Target, the iron-sulfur cluster assembly SufBD family protein PH0883 from Pyrococcus horikoshii: MLLNGEDGSMTIKINHVKEYEALVEIYKKEGLDTSLFGNRIAAIIISGDKIIGLNSVPGVKIRGEEVENGVKADIEIADNVKLPFPIHLCTGYLRSEGYQKVIFNIKIGKNSIVKFTSHCIFPYAKDFSHEALTSIKVGENSWVSYEDEHIHGEGVRMISKTEIELNKNARYTGKFSLTKHRAKELKLEMIANLGERSVLELESKVKAVKDDSVEVREVAYLKGAYSRANLKSTVIAFDEARANVVNEAYGFGDYAKGHVECHEIVKGNADVQTVPLLRVKNDKAELTHEASIGRINEAQLMQLMAKGLTDEEATELIIRGLLGEY

Starting binder, a 118-residue nanobody: EVQLVESGGGLVQPGGSLTLSCAASGFTFSKYTLGWYRQAPGKKRELVAGITQGGTTTRMDSVEGRFTISRDNAKNSVYLQMNSLRAEDTAVYYCAAKIWFLSNMDYWGQGTLVTVSS

Predicted structure:
Amino acid sequence: MLLNGEDGSMTIKINHVKEYEALVEIYKKEGLDTSLFGNRIAAIIISGDKIIGLNSVPGVKIRGEEVENGVKADIEIADNVKLPFPIHLCTGYLRSEGYQKVIFNIKIGKNSIVKFTSHCIFPYAKDFSHEALTSIKVGENSWVSYEDEHIHGEGVRMISKTEIELNKNARYTGKFSLTKHRAKELKLEMIANLGERSVLELESKVKAVKDDSVEVREVAYLKGAYSRANLKSTVIAFDEARANVVNEAYGFGDYAKGHVECHEIVKGNADVQTVPLLRVKNDKAELTHEASIGRINEAQLMQLMAKGLTDEEATELIIRGLLGEY
Amino acid sequence: EVQLVESGGGLVQPGGSLTLSCAASGFTFSKYTLGWYRQAPGKKRELVAGITQGGTTTRMDSVEGRFTISRDNAKNSVYLQMNSLRAEDTAVYYCAAKIWFLSNMDYWGQGTLVTVSS
Repeated sequence: MLLNGEDGSMTIKINHVKEYEALVEIYKKEGLDTSLFGNRIAAIIISGDKIIGLNSVPGVKIRGEEVENGVKADIEIADNVKLPFPIHLCTGYLRSEGYQKVIFNIKIGKNSIVKFTSHCIFPYAKDFSHEALTSIKVGENSWVSYEDEHIHGEGVRMISKTEIELNKNARYTGKFSLTKHRAKELKLEMIANLGERSVLELESKVKAVKDDSVEVREVAYLKGAYSRANLKSTVIAFDEARANVVNEAYGFGDYAKGHVECHEIVKGNADVQTVPLLRVKNDKAELTHEASIGRINEAQLMQLMAKGLTDEEATELIIRGLLGEY
Repeated sequence: EVQLVESGGGLVQPGGSLTLSCAASGFTFSKYTLGWYRQAPGKKRELVAGITQGGTTTRMDSVEGRFTISRDNAKNSVYLQMNSLRAEDTAVYYCAAKIWFLSNMDYWGQGTLVTVSS
């Protein structure tokens, strides 16, 4: 193996080997991709306020700084870089209580194609606050995908703010998912500025149960001519959970095209509010929205359970039907 | 304190009938979905029949036409009328109640044994 940057291999501090191995075992248990810990993967692996793994590869420089209560990382992708493997961002917190702040500054050069796989791993959290600030700047003609899947314990309060800047012809596809674990308190904000002919696709999917409180805000400023944005939010809310979703699109550029999609599935007394804010500032821009609300029917649930499905299986089948996902 | 108390089980010949009763206390009965489950030795517990808050009933295919669930909200009771009993109906029968939309709320009775033996 040829090493690059800080020797090009995964760096494990001696005092953190147990935490590193614990994160790998959590990935296995939860069905996450453990190949992300391989030596050909550019990565930063965080536990608490410590960097427990750091690897750079040709074309990708990752610099991390341990700060009070967290980590600040700068991630730079050179021009003309087309990676065969994702860049791995692992943010762990293995204690039951506390606070963590993580700051990622990500800059992608021109003509590059990269994928990020991000995981926040808080499986034992009972009283834990997490703050994430992410800045992503995508150079001309580059294509970035960013997939973010979380593992949470029962008591996580999370605030995540992401700013995205797309230069000419840049493309960004972002996916956030928190559906298998407890949301508890979640505030998610994503704000994107779109240059000429740039393309933004954002998808968020959140399940809220019990007394969970979820706030999602996704904003697209379509500043460049021929810029395009698609914002899709899906909220599944059970019990007495509350969710507030605000999707905003601002059409400034000539022939800018934006679409906002909100899908809500409600079971029981959950309260979900979705607010599309579409502002056309150019008479050649086009902004549209679509919304759907589905409610789970008690009798239908019971009929499926009488056929041998568990409550969970019957509920999932109904959700797939309401979303058109067969 | 929530209580679900089953009664009416016993030994019966094939083709016979039994009525199971479940008396409930400690919760607002009319807001709950009620069900009868059964568990035979070595098998998983299965829903036999259910009744919604509004009185809509359902039942597993193997008991269709033979078992009828009903509820009496004034008496806080749910019933299972079992007719044309078969040996495969032998099991411990449990009364259960839940608010249908809450993720982790189930109340269970202690069970009553039904034995169908020729």

The site combines a helical stretch of the target, including Glu298, Met302 and Asp311, with strand residue Lys267 and the loops around Asp239 and Asn269. Numbering runs sequentially along each chain, without an antibody scheme. The binder's CDR1, CDR2 and framework Leu47 meet the helical stretch, while CDR3 reaches the loops. All structures here are computed, and each change in binding reflects a model's assessment of the interface rather than a measurement.

The first step is G50E/L102H, which likely loses on binding against the starting sequence, our initial working design. Beforehand, binder Gly50 grazes target Met302 and binder Leu102 rests against target Asp239. The variant cannot be placed reliably. A charged glutamate may fit poorly beside methionine, but this step cannot separate the two mutations, and neither is kept.

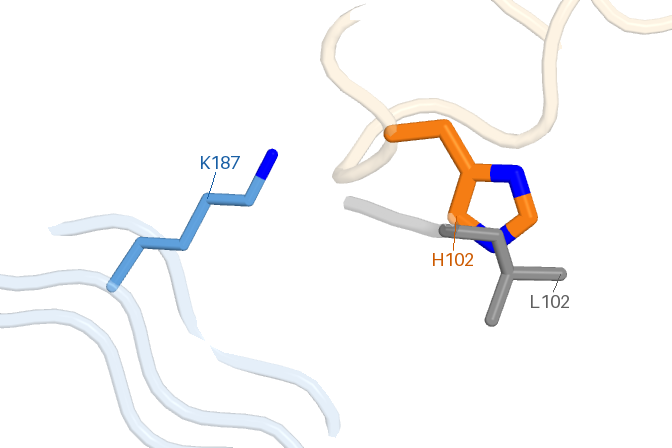
L102H near target Lys187, with the old binder laid onto the new pose, the old side chain gray, the new one orange and the target residue blue. In every panel, a dashed line is a polar contact in that particular model; the text follows the consensus of the predictions, so the two can differ.

The F101P/N104D variant, modelled in complex with the target, is seemingly a weaker binder and is dropped. In CDR3, Phe101 lies against target Asp239, Lys267, Gly268 and Asn269, while Asn104 just reaches target Lys210. Proline removes the aromatic ring and constrains the backbone, a plausible cost, though the new arrangement is uncertain.

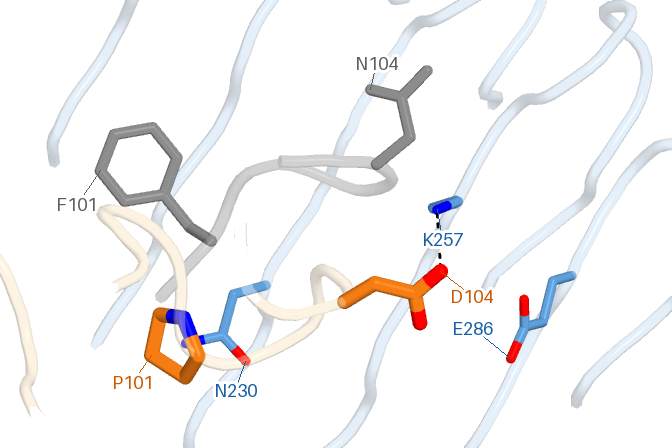
F101P/N104D with target Asn230, Lys257 and Glu286, the old binder overlaid on the new pose.

For F101H/N104W, the predicted consequence for complex formation is a loss. Histidine offers the same target patch a smaller, more polar ring, and tryptophan adds bulk at the interface's edge. Without a dependable pose, either could be responsible. The starting sequence stays.

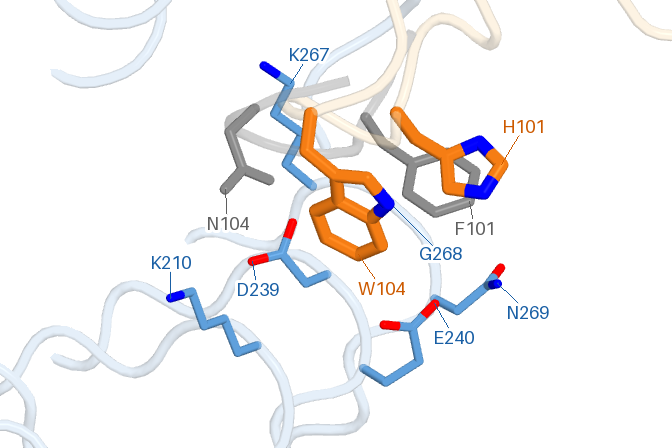
F101H/N104W among target Lys210, Asp239, Glu240, Lys267, Gly268 and Asn269.

With T58V/F101Y in place, the target is predicted to be engaged better than by the working design. In CDR2, Val58 keeps threonine's contacts with target Met302, Gln303 and Ala306, offering this largely nonpolar patch a methyl in place of a hydroxyl. Binder Tyr101 preserves the ring's packing and adds a hydrogen bond to target Asn269. Either change could help, and both carry forward.

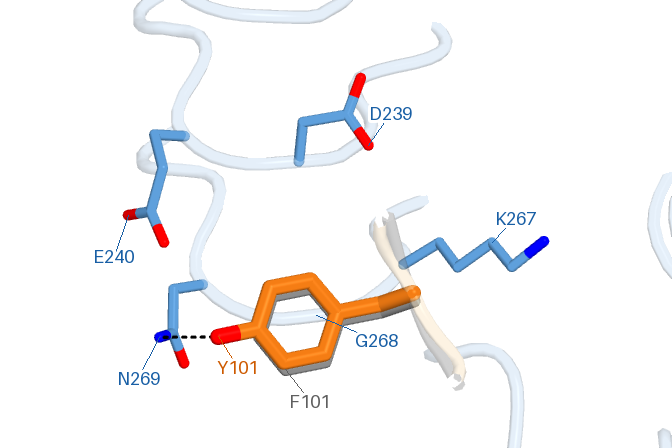
F101Y beside target Asp239, Glu240, Lys267, Gly268 and Asn269.

With T33V, the binder is expected to grip the target far worse. Thr33 in CDR1 hydrogen-bonds to target Glu298 and leans on Met302. Valine is nearly the same shape but yields no convincing complex, which suggests that the hydroxyl matters here. Threonine stays.

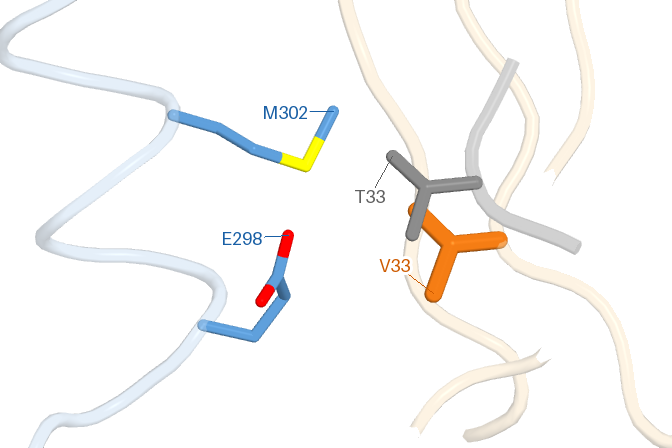
T33V with target Glu298 and Met302.

Against the working design, W100M likely loses heavily on binding and is set aside. Trp100 in CDR3 spans target Lys267, Gly268, Ile296, Asn297, Glu298 and Leu301. The variant's placement is unresolved, but a slender, flexible methionine probably cannot cover what the broad indole ring does.

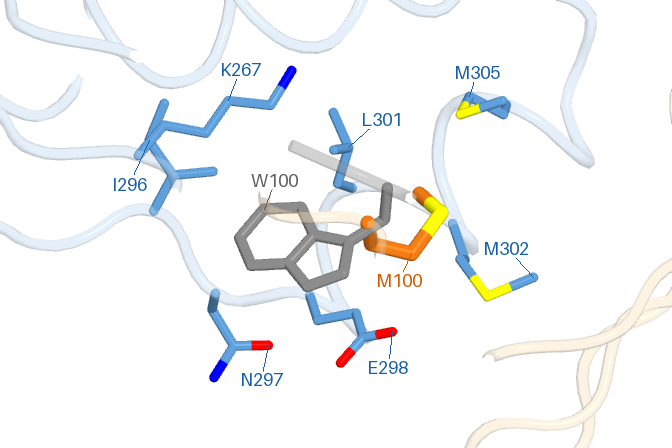
W100M among target Lys267, Ile296, Asn297, Glu298, Leu301, Met302 and Met305.

Modelled with the target, the L102H variant appears to be a stronger binder and becomes the working design. Leucine's packing against target Asp239 gives way to a glancing contact between histidine and target Asp311. Binder Thr56 now meets target Ala299, and binder Tyr101 gains a hydrogen bond to target Glu240 while losing its packing against Asn269. Binder Ser103 gives up its hydrogen bonds to target Asp239. The benefit may come from this wider rearrangement. In hindsight, G50E looks the likelier culprit in the first step, although the background differs.

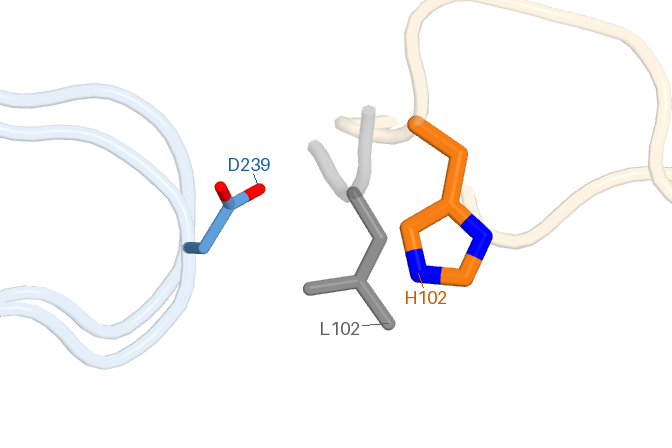
L102H beside target Asp239.

The computed consequence of T52Y/S103N is a large loss, so neither mutation is retained. Thr52 in CDR2 sits against target Glu298 and Ala299, whereas binder Ser103 now only brushes target Asp311. No reliable pose emerges. Tyrosine may be too bulky against the helix, though asparagine could also contribute.

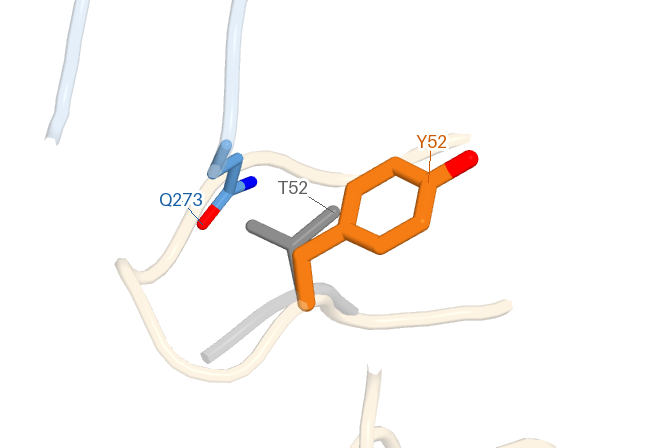
T52Y near target Gln273, with the old binder superimposed on the new pose.

With Q53R/W100M/Y101K in place, predicted engagement is far worse, and the working design stands. Gln53 in CDR2 makes a backbone hydrogen bond with target Glu298, while binder Trp100 and Tyr101 cover the surface around target Lys267. The new contacts are unclear, but removing both rings is a likely cause, especially as W100M already fares badly alone.

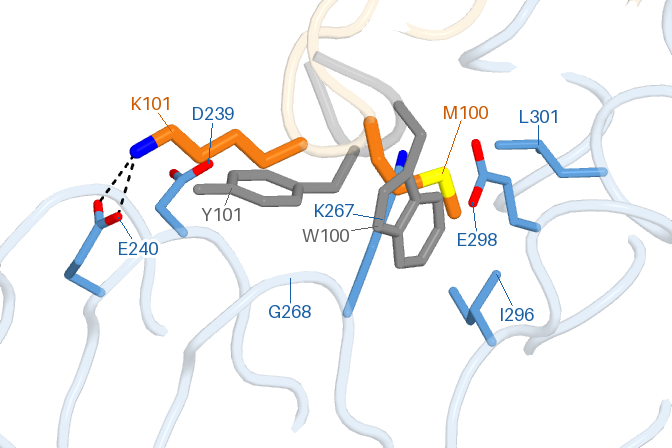
W100M/Y101K among target Asp239, Glu240, Lys267, Gly268, Ile296, Glu298 and Leu301.

With V58I/Y101Q, the modelled grip on the target is much weaker, and the pair is discarded. Glutamine can form hydrogen bonds, as Tyr101 does with target Glu240 and Asn269, but lacks a ring to lay against Lys267 and Gly268. Isoleucine might also crowd the target helix near Ala306. The pose is too uncertain to tell.

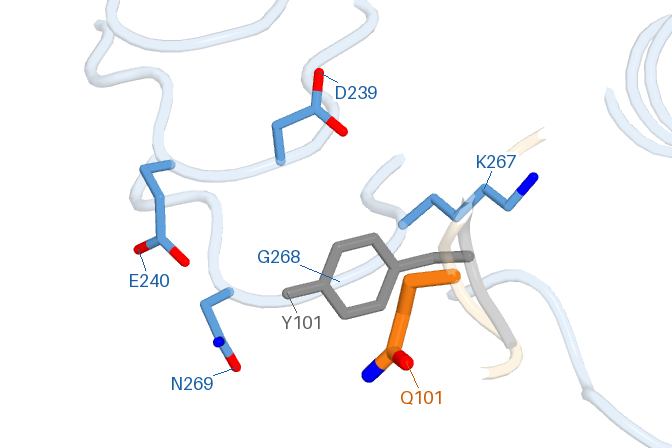
Y101Q with target Asp239, Glu240, Lys267, Gly268 and Asn269.

Against the working design, Q53R/S103P/M105W likely wins on binding, though only slightly. Binder Arg53 keeps the backbone hydrogen bond with target Glu298 and adds packing and a salt bridge there. In CDR3, Pro103 settles against target Glu312, replacing serine's faint contact with Asp311. Binder Trp105 reaches target Met302 and Met305, nonpolar partners well suited to its ring, where Met105 has no lasting contact. All three carry forward, their separate contributions unknown.

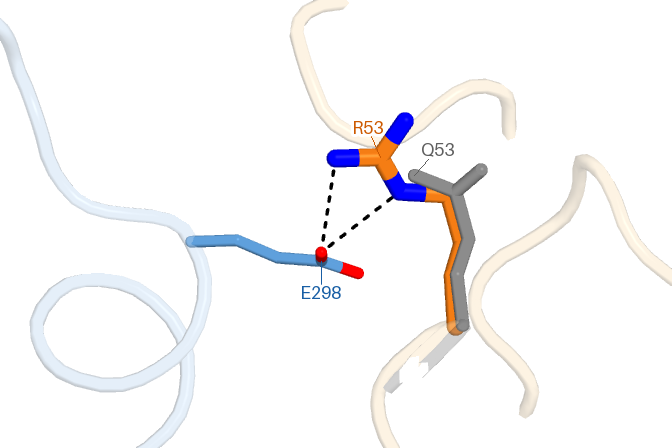
Q53R beside target Glu298.

The T52R/W100M variant is, in the model, seemingly a far weaker binder and is not adopted. It removes the indole lying against target Lys267, Ile296, Glu298 and Leu301, and puts a long, charged chain where threonine meets target Glu298 and Ala299. No trustworthy complex results. W100M could explain the loss by itself, so we learn little about arginine.

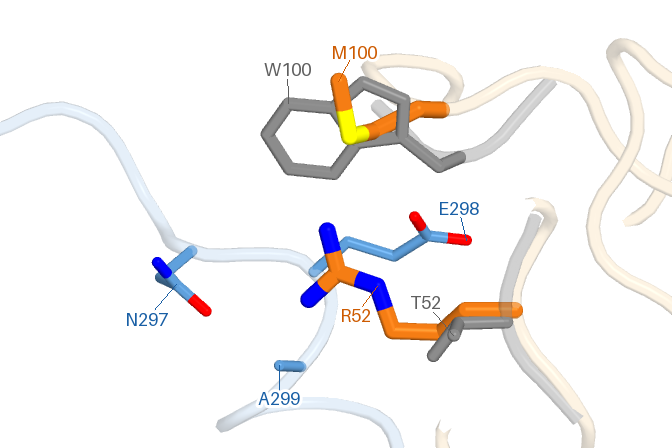
T52R/W100M with target Asn297, Glu298 and Ala299, the old binder laid over the new pose.

For R53M, the predicted effect on complex formation is about nil. Methionine retains the backbone hydrogen bond with target Glu298 but loses arginine's packing and salt bridge, and binder Pro103 loses its packing against target Glu312. Those contacts apparently add little, which hints, without proving, that Trp105 accounts for the earlier slight gain. The working design keeps Arg53.

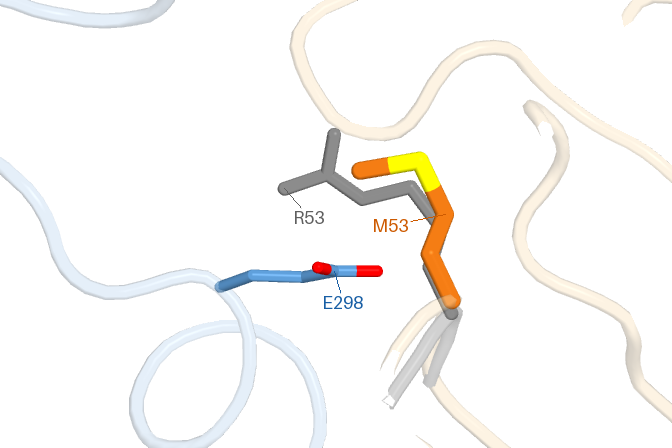
R53M next to target Glu298.

With T52N/V58H in place, the target is expected to be engaged far worse than by the working design, which stays unchanged. Both mutations replace compact, beta-branched CDR2 residues that lie along the target helix between Glu298 and Ala306. The variant has no well-defined pose, and its polar amide, its larger imidazole or both may spoil that fit.

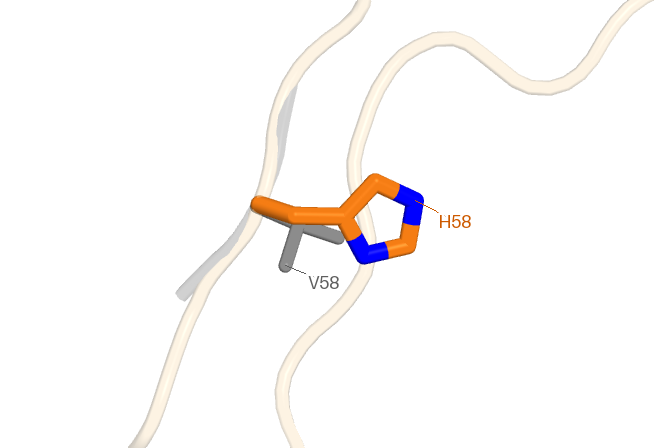
V58H with the old binder overlaid on the new pose and no target residue near enough to draw.

The best design overall carries Q53R/T58V/F101Y/L102H/S103P/M105W and is predicted to bind far better than the start, with moderate confidence in its modelled interface.

Its sequence is: EVQLVESGGGLVQPGGSLTLSCAASGFTFSKYTLGWYRQAPGKKRELVAGITRGGTTVRMDSVEGRFTISRDNAKNSVYLQMNSLRAEDTAVYYCAAKIWYHPNWDYWGQGTLVTVSS

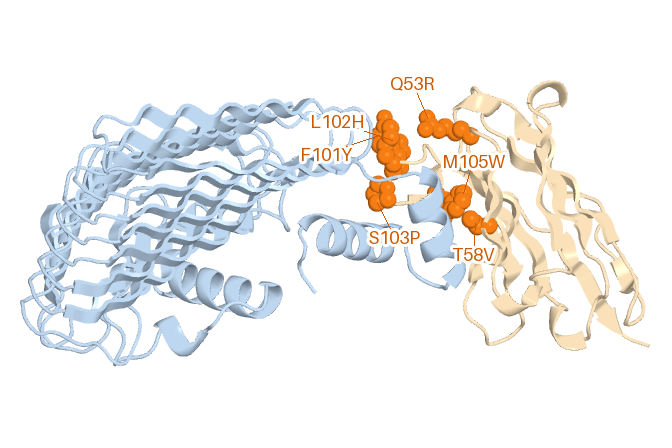
The whole final complex, with the target pale blue, the binder pale orange and side chains that differ from the start as orange spheres.

For this target, the predictions favor an aromatic pair in CDR3: tryptophan at 100, spanning target Lys267 and the helix, and tyrosine at 101, lying against the loops and hydrogen-bonding to target Glu240. Along the helix they favor compact binder residues: Thr33 with its hydroxyl for target Glu298, Thr52 beside target Ala299, and Val58 against target Met302 and Ala306. Binder Leu47 and Trp105 extend the nonpolar contact, while binder Lys98 and Asp61 form salt bridges with target Asp311 and Lys307, though none of these is tested alone. Histidine is preferred to leucine at 102, and position 53 accepts arginine or methionine about equally.

The predictions argue against losing the hydroxyl at 33 or the indole at 100. Less certainly, because these mutations come in combinations, they also disfavor glutamate at 50, larger side chains at 52 and 58, and proline, histidine, lysine or glutamine at 101.